# An antibody Fv on the helix and strand face of a SnoaL-like domain

## The target and its site

The target was a SnoaL-like domain-containing protein from Gammaproteobacteria; the sequence may be one domain of it. Proteins of this family typically fold as a curved β-sheet packed against α-helices.

Target sequence: MLNVLFDNYIEAVIEKSPSKLASLFCDDGILKLPFRTGRPIIEGNSNILEHYLASFGQAPLVFVSIEDVEIYDTADCDTFIIEYRLNGKTLPEKRGFYCLYINVFKVKNGKIKELHDYEDVLNRELILLNN

The binder was an antibody Fv, a heavy and a light variable domain.

Starting Fv, heavy chain then light chain: VH: QVQLQQSGPELVKPGASVKISCKASGYSFIGRLVSWVKQRPGEGPEWIGRIHLGEGDASSTGKFKDKATLTADKSSNTAYIHLSSLTSEDSAVYFCARGHYLKGLDYWGQGTTLTVSS VL: DIQMTQSPASLSASVGEAVTITCRLSENINKKLAWYQQKQGKSPQLLVYRASKLEEGVPSRFSGSGSGTQFSLKINSLQPEDFGTYYCQHYKSYPWTFGGGTKLEIK

Folding the sequences together gives this model.
């Protein structure tokens, strides 16, 4: 169950598909980006979709694969912590890079009720500056 | 549903080269890895390496570094293994399999028998 | 490279019995271990992943367990279709490696 949800999440990220990604959230889903400037909290499926439409359209990079995945169960049976590495390439130069992530997933009825997306923002900024 | 269809059996002479194909269908392989596995008669499987179907990035073990070259064609969702300077030690069944970060090798091709015989 | 030791190398058992196959590794693999069944002349088929999770369609008489460096596959109430060769495999880091296999023969 979590495996399928996370597989679909990563597929949508790699495909750069905001609609597919947002569809994985509950209607009243919550996306938190604690390491981004301003520590945004995005509430509601339509606002989450708008966020992904904006963010996927601007970065001159693509993700191509995932590795180093670690899944941790918690005392709350609906809360999971996942560490992983996304490998990618810059555009247009296609230089290889990677970013590290920790996600906290709170799941309800097979959908994301709440996602805390901890992204390696410092490394991402360094990659973008060198581009 | 995911399917991996491999090319047919090969009978070749020592010193030749061969190219084995693995066509993936069903799910998107964008962002997924295809592994190649060698299995000699009566022996266990041996992982050769993997390739990313979308970007063509490949790596293989040191043992196979000079023996096997992995390539991919994104437009046809096909992975290839090119085996060179063949000897009788290369006679085996070669499998392709989908690498899944949570499951290991969750879908396997039917295998391609390579026989190197003078 | 992560070394794997699978035991026993061969095993004979009767229909209805239970068997246990073990796999030991040279380092902690964080439960990134799979078990495969291979019938003569066929491709391996995934049975268990993440040490203890059954792949879809695998009978519940199969179970995986273990953590750290030691893992087991148990088959309860053996059926005639369960004979064949079983392999463990880690996917913690490249290169991925397989155990030496356990040939299960029905008496």
């Amino acid at each position: 169950m979590l495996n399928v949800l996370f597989d679909n999440y990563i597929e949508a990220v790699i495909e750069k598909s905001p609609s597919k990604l947002a569809s994985l959230f509950c209607d009243d889903g919550i996306l938190k980006l604690p390491f981004r400037t301003g520590r945004p909290i995005i509430e509601g499926n339509s606002n989450i979709l708008e966020h992904y439409l904006a963010s996927f359209g601007q970065a001159p990079l693509v993700f191509v694969s995932i590795e180093d995945v670690e899944i941790y169960d918690t005392a709350d049976c609906d809360t999971f912590i996942i560490e992983y590495r996304l490998n990618g390439k810059t555009l247009p130069e296609k230089r290889g890079f990677y970013c590290l992530y920790i996600n906290v997933f709170k799941v309800k009825n097979g959908k994301i009720k709440e996602l805390h997306d901890y992204e390696d923002v410092l490394n991402r900024e360094l990659i973008l500056l060198n581009n | 549903q995911v399917q991996l269809q491999q090319s047919g059996p090969e009978l070749v002479k020592p010193g030749a080269s061969v190219k084995i194909s693995c066509k993936a269908s069903g799910y998107s392989f964008i962002g997924r890895l295809v592994s190649w596995v060698k299995q000699r008669p009566g022996e266990g499987p041996e992982w050769i390496g993997r390739i990313h179907l979308g970007e063509g990035d490949a790596s293989s073990t040191g043992k196979f570094k000079d023996k096997a070259t992995l390539t991919a064609d994104k437009s046809s969702n096909t992975a290839y293994i090119h085996l060179s300077s063949l000897t009788s030690e290369d006679s085996a069944v070669y499998f392709c399999a989908r690498g899944h970060y949570l499951k290991g090798l969750d879908y396997w091709g039917q295998g391609t028998t390579l026989t190197v015989s003078s | 490279d992560i070394q794997m030791t699978q035991s026993p190398a061969s095993l004979s058992a009767s229909v209805g019995e239970a068997v246990t196959i073990t796999c030991r590794l040279s380092e902690n693999i964080n439960k990134k271990l799979a078990w495969y069944q291979q019938k003569q002349g066929k491709s391996p088929q995934l049975l268990v992943y993440r040490a203890s999770k059954l792949e879809e369609g695998v009978p519940s008489r199969f179970s995986g367990s273990g953590s750290g460096t030691q893992f087991s596959l148990k088959i309860n109430s053996l059926q005639p279709e369960d004979f064949g060769t079983y392999y463990c495999q880690h996917y913690k880091s490249y290169p991925w490696t397989f155990g030496g296999g356990t040939k299960l023969e029905i008496k």

Everything below, structures and outcomes alike, was computed; nothing was measured in an assay. Residues were numbered sequentially along each chain. Binder residues carry the label heavy or light, and the others belong to the target.

The site joined one face of a helix (Asn3, Phe6, Asp7, Ile10, Glu11, Ile14, Glu15) to neighboring strands (Val64, Ser65, Ile66, Glu70, Ile71, Lys89) and a loop at Val69. It was greasy in the middle, with acidic residues around it and one lysine at an edge.

In the starting model, heavy Tyr101 packed on Phe6, Ile66 and Val69 and hydrogen-bonded to Asp7, beside heavy Leu102 on Asn3, Val69 and Ile71. Heavy Arg32 paired with Glu11, and heavy Asp57 with Lys89. Heavy His52 and Glu55 lay over Val64. On the light chain, Asn30 and Lys32 met Glu70, Tyr49 met Asn3, and Arg50 packed on Ile71.

## The heavy-chain loops and CDR-L2

The first mutant carried three replacements: heavy G31R in CDR-H1, heavy D57Y in CDR-H2 and light Y94T in CDR-L3. Heavy Gly31 had only grazed Val64 and Ser65, heavy Asp57 had formed a salt bridge with Lys89, and light Tyr94 had made no steady contact with the target. The result was a large predicted loss, and the parent sequence stayed in place. The mutant gave no reliable modelled pose, so its new contacts cannot be read. Losing the negative charge opposite Lys89 may have contributed, but the three effects cannot be separated.

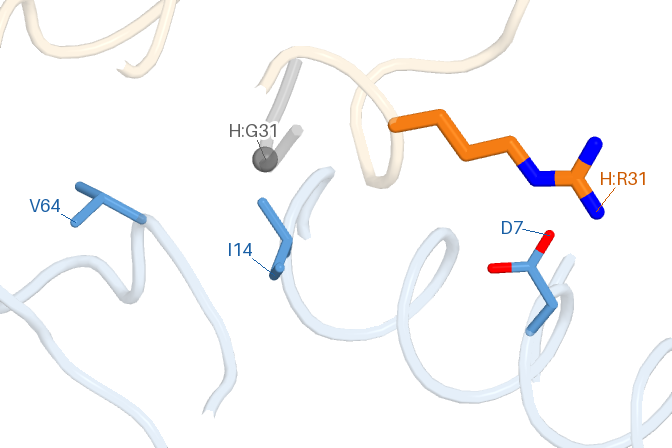
Heavy G31R laid onto the earlier design's pose, with the old side chain in gray, the new one in orange and the target's Asp7, Ile14 and Val64 in blue. Throughout, dashed lines are the polar contacts of just the one model drawn; the text goes by what most predictions agree on, which may be fewer bonds.

The next mutant combined heavy D57I, heavy L102M and light R50L. In the parent sequence these positions held the salt bridge to Lys89, the packing on Asn3, Val69 and Ile71, and the packing on Ile71, respectively. Together the replacements were computed to be unfavorable, and none was kept. Heavy Met102 still packed on Asn3, Phe6 and Ile71, but heavy Ile57 had no steady partner and light Leu50 only skimmed Ile71. An uncharged side chain facing Lys89 is a plausible part of the loss, though the other two changes came with it.

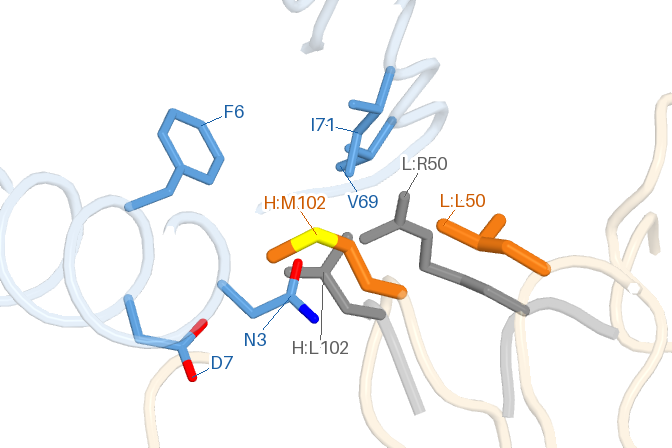
Heavy L102M and light R50L near the target's Asn3, Phe6, Asp7, Val69 and Ile71.

Heavy F29S was a single replacement in CDR-H1. Heavy Phe29 had made no steady contact with the target. This mutant showed a plain predicted gain, so heavy Ser29 was carried forward into the parent sequence. The serine hydrogen-bonded to Glu15 and packed against it. A small polar side chain probably suited this acidic stretch of helix better than a large greasy ring.

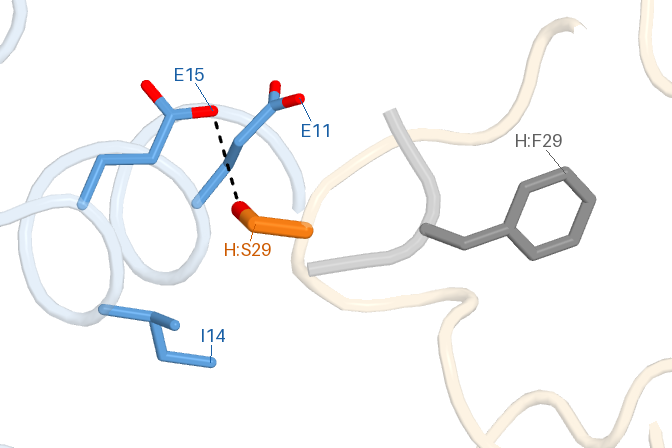
Heavy F29S near the target's Glu11, Ile14 and Glu15.

## The light chain around Glu70

Light K32H changed CDR-L1. The lysine had hydrogen-bonded to the backbone of Val69 and formed a salt bridge with Glu70. The replacement was predicted to be neutral, and the parent sequence kept its lysine. Light His32 preserved the bond to the Val69 backbone, and it both hydrogen-bonded to Glu70 and packed on it. Light Lys92 gained a salt bridge with the same glutamate. Histidine could likely stand in because it, too, is polar and can hydrogen-bond.

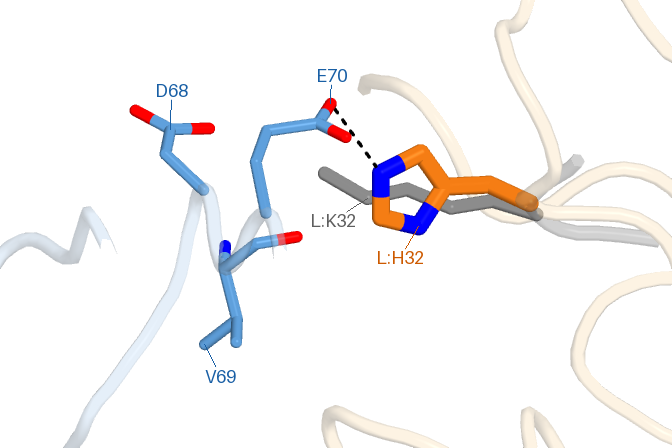
Light K32H near the target's Asp68, Val69 and Glu70.

Three light-chain replacements then came together: N30Y in CDR-L1, R50K in CDR-L2 and K92D in CDR-L3. Light Asn30 had hydrogen-bonded to Glu70 and packed on it, light Arg50 had touched Ile71 only weakly, and light Lys92 had brushed Asp68. The mutant suffered a large predicted loss and was set aside. With no trustworthy modelled pose, there were no new contacts to interpret. Putting an aspartate near Asp68 and Glu70 would be expected to add charge repulsion, but its share of the loss is unknown.

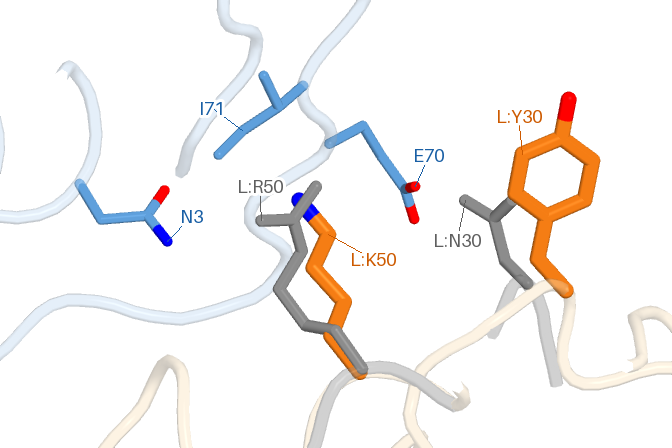
Light N30Y and R50K laid onto the earlier design's pose, near the target's Asn3, Glu70 and Ile71.

## Lys89 and the greasy center

Heavy D57Y now stood alone. Heavy Asp57 in CDR-H2 formed the salt bridge with Lys89 in the parent sequence. Its replacement was computed to be unfavorable, and the aspartate remained. Heavy Tyr57 found no steady contact. The likeliest reason is the missing negative charge: tyrosine is large and can hydrogen-bond, but it cannot pair with a lysine as an acid does.

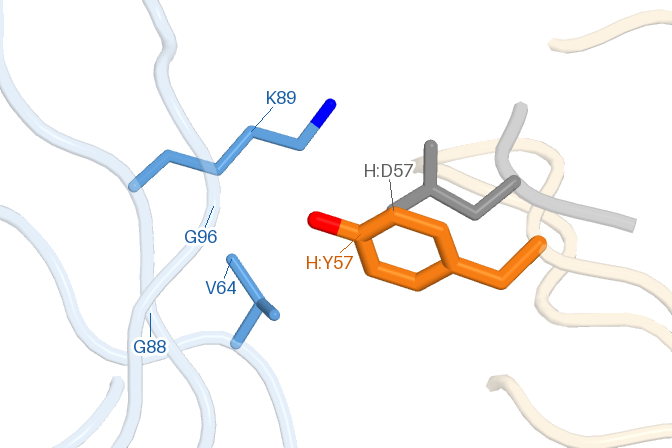
Heavy D57Y near the target's Val64, Gly88, Lys89 and Gly96.

Heavy L102F enlarged a side chain in CDR-H3. In the current parent sequence, heavy Leu102 packed on Asn3. The mutant came out level with its parent, and leucine was retained. Heavy Phe102 spread over Asn3, Phe6, Val69 and Ile71, and light Lys92 gained a salt bridge with Glu70. Meanwhile, heavy Asp57 lost its salt bridge with Lys89, and heavy Tyr101 no longer packed on Asp7. The wider greasy contact was perhaps offset by those losses.

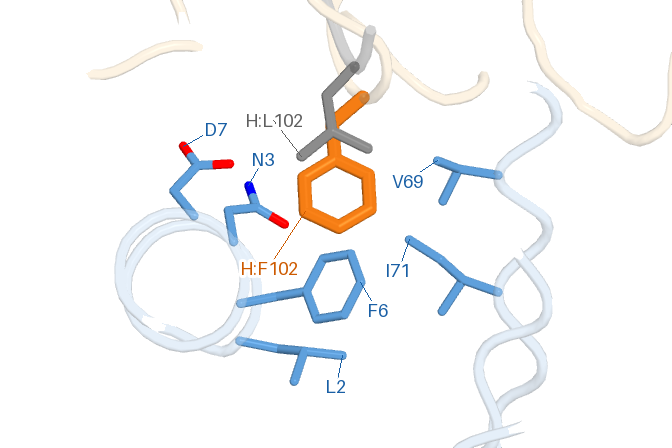
Heavy L102F near the target's Leu2, Asn3, Phe6, Asp7, Val69 and Ile71.

## CDR-L2 and its neighbors

Light R50Y replaced the arginine that had only lightly touched Ile71. It brought a plain predicted gain, and light Tyr50 joined heavy Ser29 in the parent sequence. The tyrosine hydrogen-bonded to Glu70 and to the backbone of Ile71, and packed on the Ile71 side chain. Light Lys92 also formed a salt bridge with Glu70, while heavy Leu102 gave up its packing on Asn3. Tyrosine probably suited the spot because it offers both an aromatic surface and a polar group.

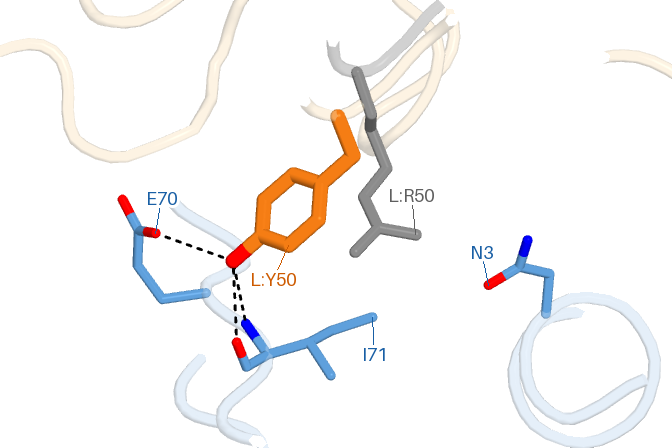
Light R50Y near the target's Asn3, Glu70 and Ile71.

Heavy I30T lay in CDR-H1, where the isoleucine packed on Asp7, Ile10 and Glu11. The outcome was no predicted change, and the isoleucine stayed. Heavy Thr30 kept all three packing partners and added a hydrogen bond to Asp7; heavy Ser29 also came to pack on Ile14. Threonine is close to isoleucine in shape, which may be why the swap was tolerated, but the added bond brought no computed benefit.

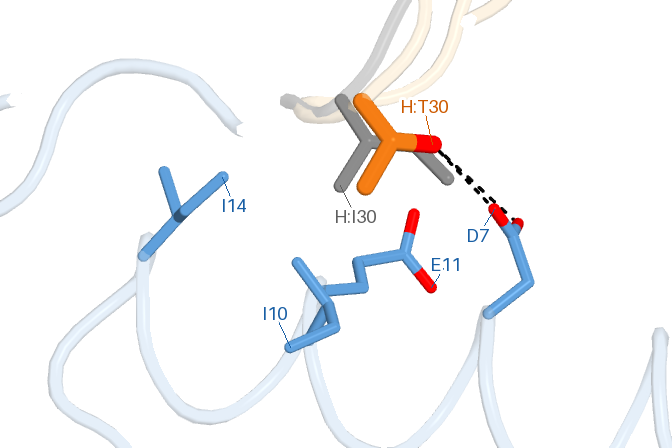
Heavy I30T near the target's Asp7, Ile10, Glu11 and Ile14.

Light K32F returned to CDR-L1. Light Lys32 still hydrogen-bonded to the Val69 backbone and formed a salt bridge with Glu70. The phenylalanine was computed to be unfavorable and was not adopted. It merely grazed Val69 and Glu70, while light Asn30 lost its packing on Glu70 and light Lys92 its salt bridge there. Phenylalanine has no polar group to replace the lysine's bonds, whereas the histidine tried earlier did.

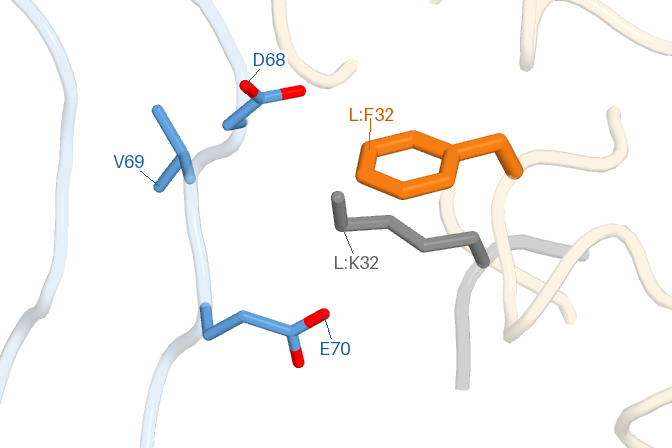
Light K32F near the target's Asp68, Val69 and Glu70.

Light K92R exchanged one positive side chain for another in CDR-L3. Light Lys92 formed a salt bridge with Glu70 in the parent sequence. The predicted effect was neutral, and lysine was kept. Light Arg92 only brushed Glu70, without a modelled salt bridge. The retained positive charge may have helped, but the contacts alone do not explain why so little changed.

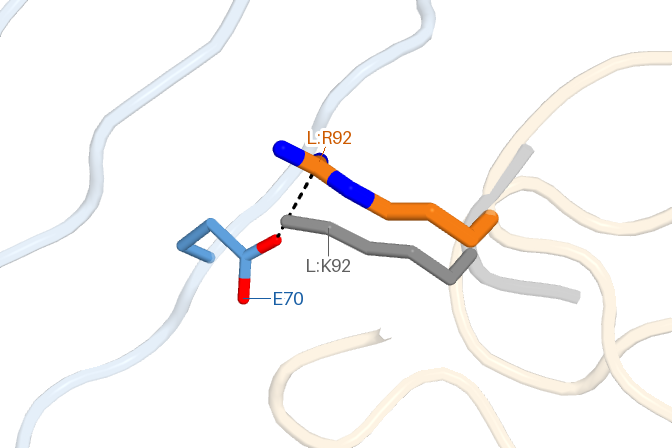
Light K92R near the target's Glu70.

## The CDR-H3 tyrosine and the CDR-H1 serine

Heavy Y101V altered the middle of CDR-H3. Heavy Tyr101 packed on Phe6, Asp7, Ile66 and Val69 and hydrogen-bonded to Asp7. The mutant showed a large predicted loss, and the tyrosine stayed. Heavy Val101 packed only on Ile66 and Val69. Valine is smaller and has no polar group, so it probably could neither fill the same space nor replace the bond to Asp7.

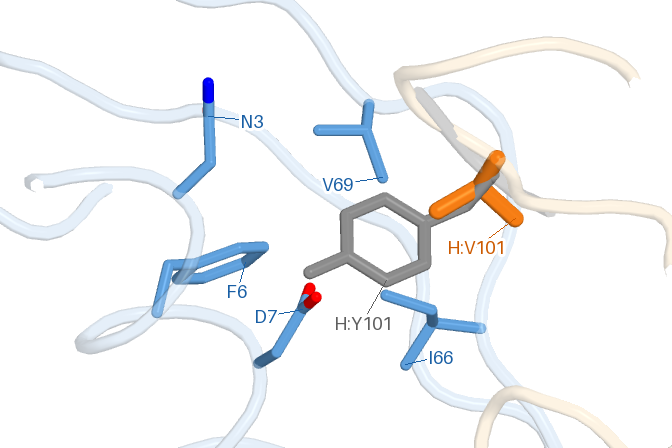
Heavy Y101V near the target's Asn3, Phe6, Asp7, Ile66 and Val69.

Heavy S29N revisited the position where serine hydrogen-bonded to Glu15 and packed on it. The replacement was neutral by prediction, and serine remained in the parent sequence. Heavy Asn29 instead hydrogen-bonded to Glu11 through both its side chain and its backbone, and packed on Ile14. The backbone of heavy Ile30 also hydrogen-bonded to Glu11. Another modest polar side chain seemed to find alternative partners on this acidic helix.

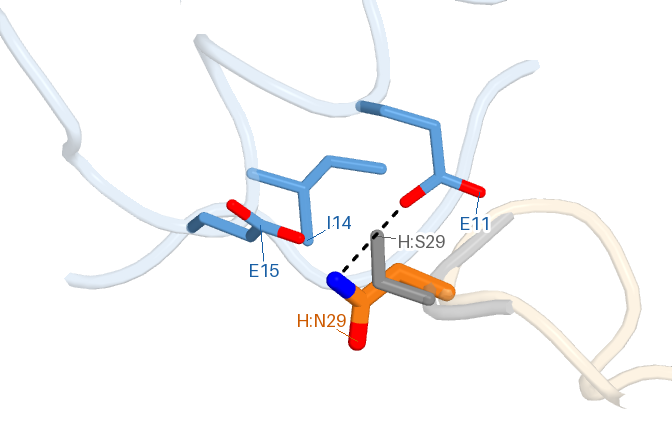
Heavy S29N near the target's Glu11, Ile14 and Glu15.

## CDR-L2 and CDR-H1 revisited

Light Y50D replaced the tyrosine that hydrogen-bonded to Glu70 and to the Ile71 backbone while packing on Ile71. It was computed to be unfavorable, and tyrosine was retained. Light Asp50 had no steady contact. Around it, light Asn30 lost its packing on Glu70, and light Lys32 and Lys92 both lost their salt bridges with that residue. A negative side chain close to Glu70 probably brought repulsion, and it had no ring with which to cover Ile71.

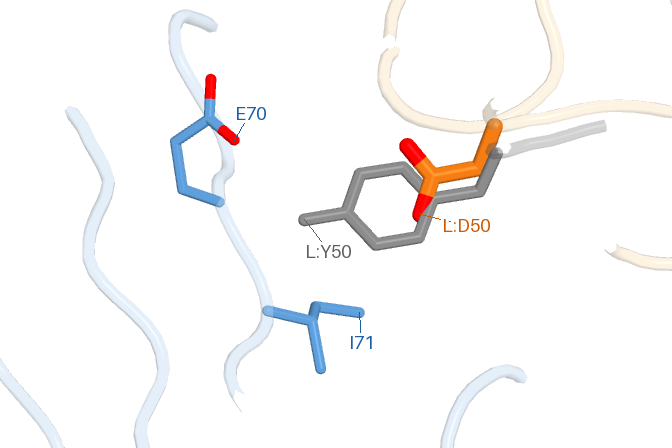
Light Y50D near the target's Glu70 and Ile71.

The next mutant joined heavy I30T, heavy L33Y and light K32H. Heavy Ile30 packed on Asp7, Ile10 and Glu11; heavy Leu33 had no steady contact; light Lys32 held the Val69 backbone and Glu70. The combination gave a plain predicted gain, and all three replacements entered the parent sequence. Heavy Thr30 kept its partner's packing and added a hydrogen bond to Asp7. Heavy Tyr33 just reached Val64 and Ser65, and light His32 kept only the bond to the Val69 backbone. I30T alone had been neutral, as had K32H in an earlier parent sequence. L33Y was never isolated, so the gain belongs to the set, and the contacts do not clearly explain it.

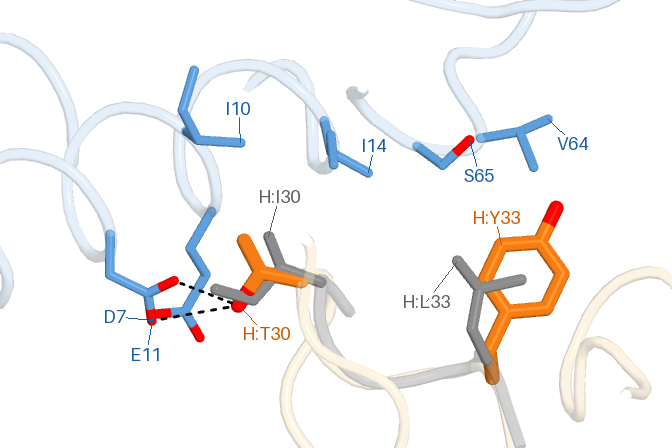
Heavy I30T and L33Y near the target's Asp7, Ile10, Glu11, Ile14, Val64 and Ser65.

Heavy S29N was then made in this new parent sequence, where heavy Ser29 packed on Ile14 and Glu15 and hydrogen-bonded to Glu15. Again there was no predicted change, and serine stayed. This time heavy Asn29 had no steady contact at all. The lost contacts therefore did not translate into a computed penalty, and the model offers no clear reason why.

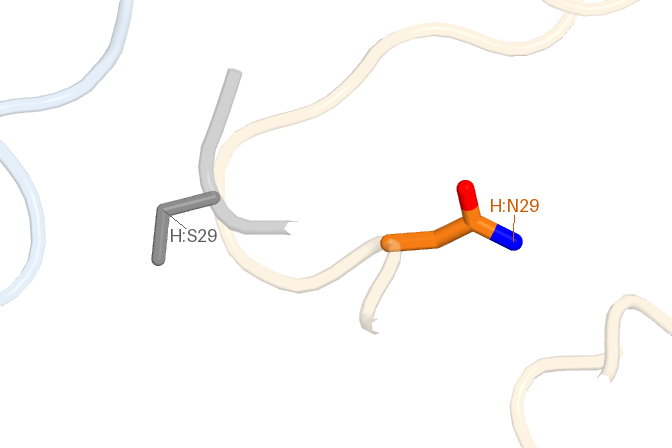
Heavy S29N with the old binder laid onto the new pose, where no target residue was close enough to be drawn.

Heavy S28T added a little bulk at the start of CDR-H1, where the serine had barely met Glu11. The mutant was predicted to match its parent, and serine was kept. Heavy Thr28 packed on Glu11. The slightly larger side chain probably accounts for the extra contact, but that contact brought no computed advantage.

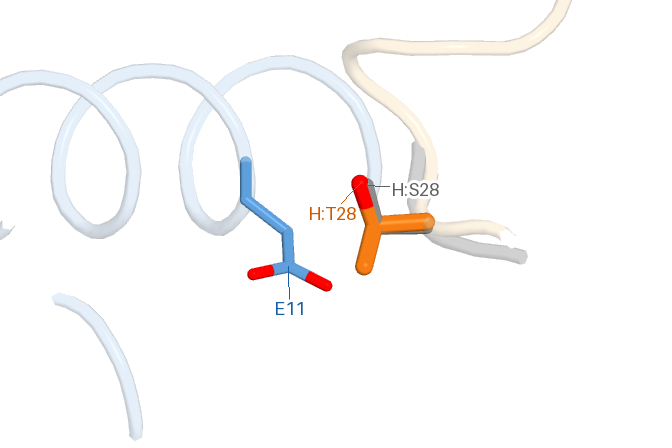
Heavy S28T near the target's Glu11.

## The best design and what this target wants

The best design carried heavy F29S, I30T and L33Y with light K32H and R50Y. It was predicted to be far better than the starting Fv, with a confident modelled interface.

Final Fv, heavy chain then light chain: VH: QVQLQQSGPELVKPGASVKISCKASGYSSTGRYVSWVKQRPGEGPEWIGRIHLGEGDASSTGKFKDKATLTADKSSNTAYIHLSSLTSEDSAVYFCARGHYLKGLDYWGQGTTLTVSS VL: DIQMTQSPASLSASVGEAVTITCRLSENINKHLAWYQQKQGKSPQLLVYYASKLEEGVPSRFSGSGSGTQFSLKINSLQPEDFGTYYCQHYKSYPWTFGGGTKLEIK

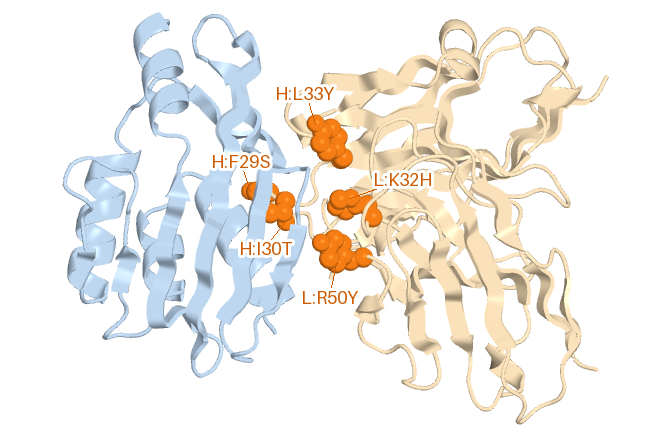
The whole final complex, with the target in pale blue, the binder in pale orange and the side chains that differ from the start as orange spheres.

The predictions favor an aromatic, polar-tipped side chain at the center. Heavy Tyr101 covered Phe6, Ile66 and Val69 while bonding to Asp7, and shrinking it to valine was costly. Beside it, heavy 102 appeared to need a greasy side chain more than a particular one: phenylalanine matched leucine, while methionine was seen only in a losing combination.

Opposite Lys89, the predictions favor an acid at heavy 57. Tyrosine there was unfavorable on its own, and isoleucine appeared only alongside other changes in a losing mutant.

Next to Glu70 and Ile71, they favor tyrosine at light 50 and disfavor aspartate. Leucine and lysine at that position were tried only in losing combinations, so their own effects remain open. At light 32, a side chain able to hydrogen-bond to the Val69 backbone looks preferable to phenylalanine; lysine and histidine were interchangeable when compared directly. At light 92, arginine did as well as lysine, and the salt bridge to Glu70 seems dispensable. An acid there is a doubtful choice, though it was never tested alone.

Along the acidic helix, small polar residues suit heavy 29 better than phenylalanine, with serine and asparagine equivalent. Heavy 30 tolerated isoleucine or threonine, and heavy 28 serine or threonine. Tyrosine at heavy 33 rests only on the favorable trio.

Heavy His52 and Glu55 and light Tyr49 also contacted the target in the final model, but they were never varied, so their importance is unproven. Overall, the predictions favor keeping the central tyrosine and the acid facing Lys89, placing polar or aromatic groups around Glu70, and avoiding added negative charge there. A new contact was not a reliable sign of a better design: several replacements gained one with no predicted benefit.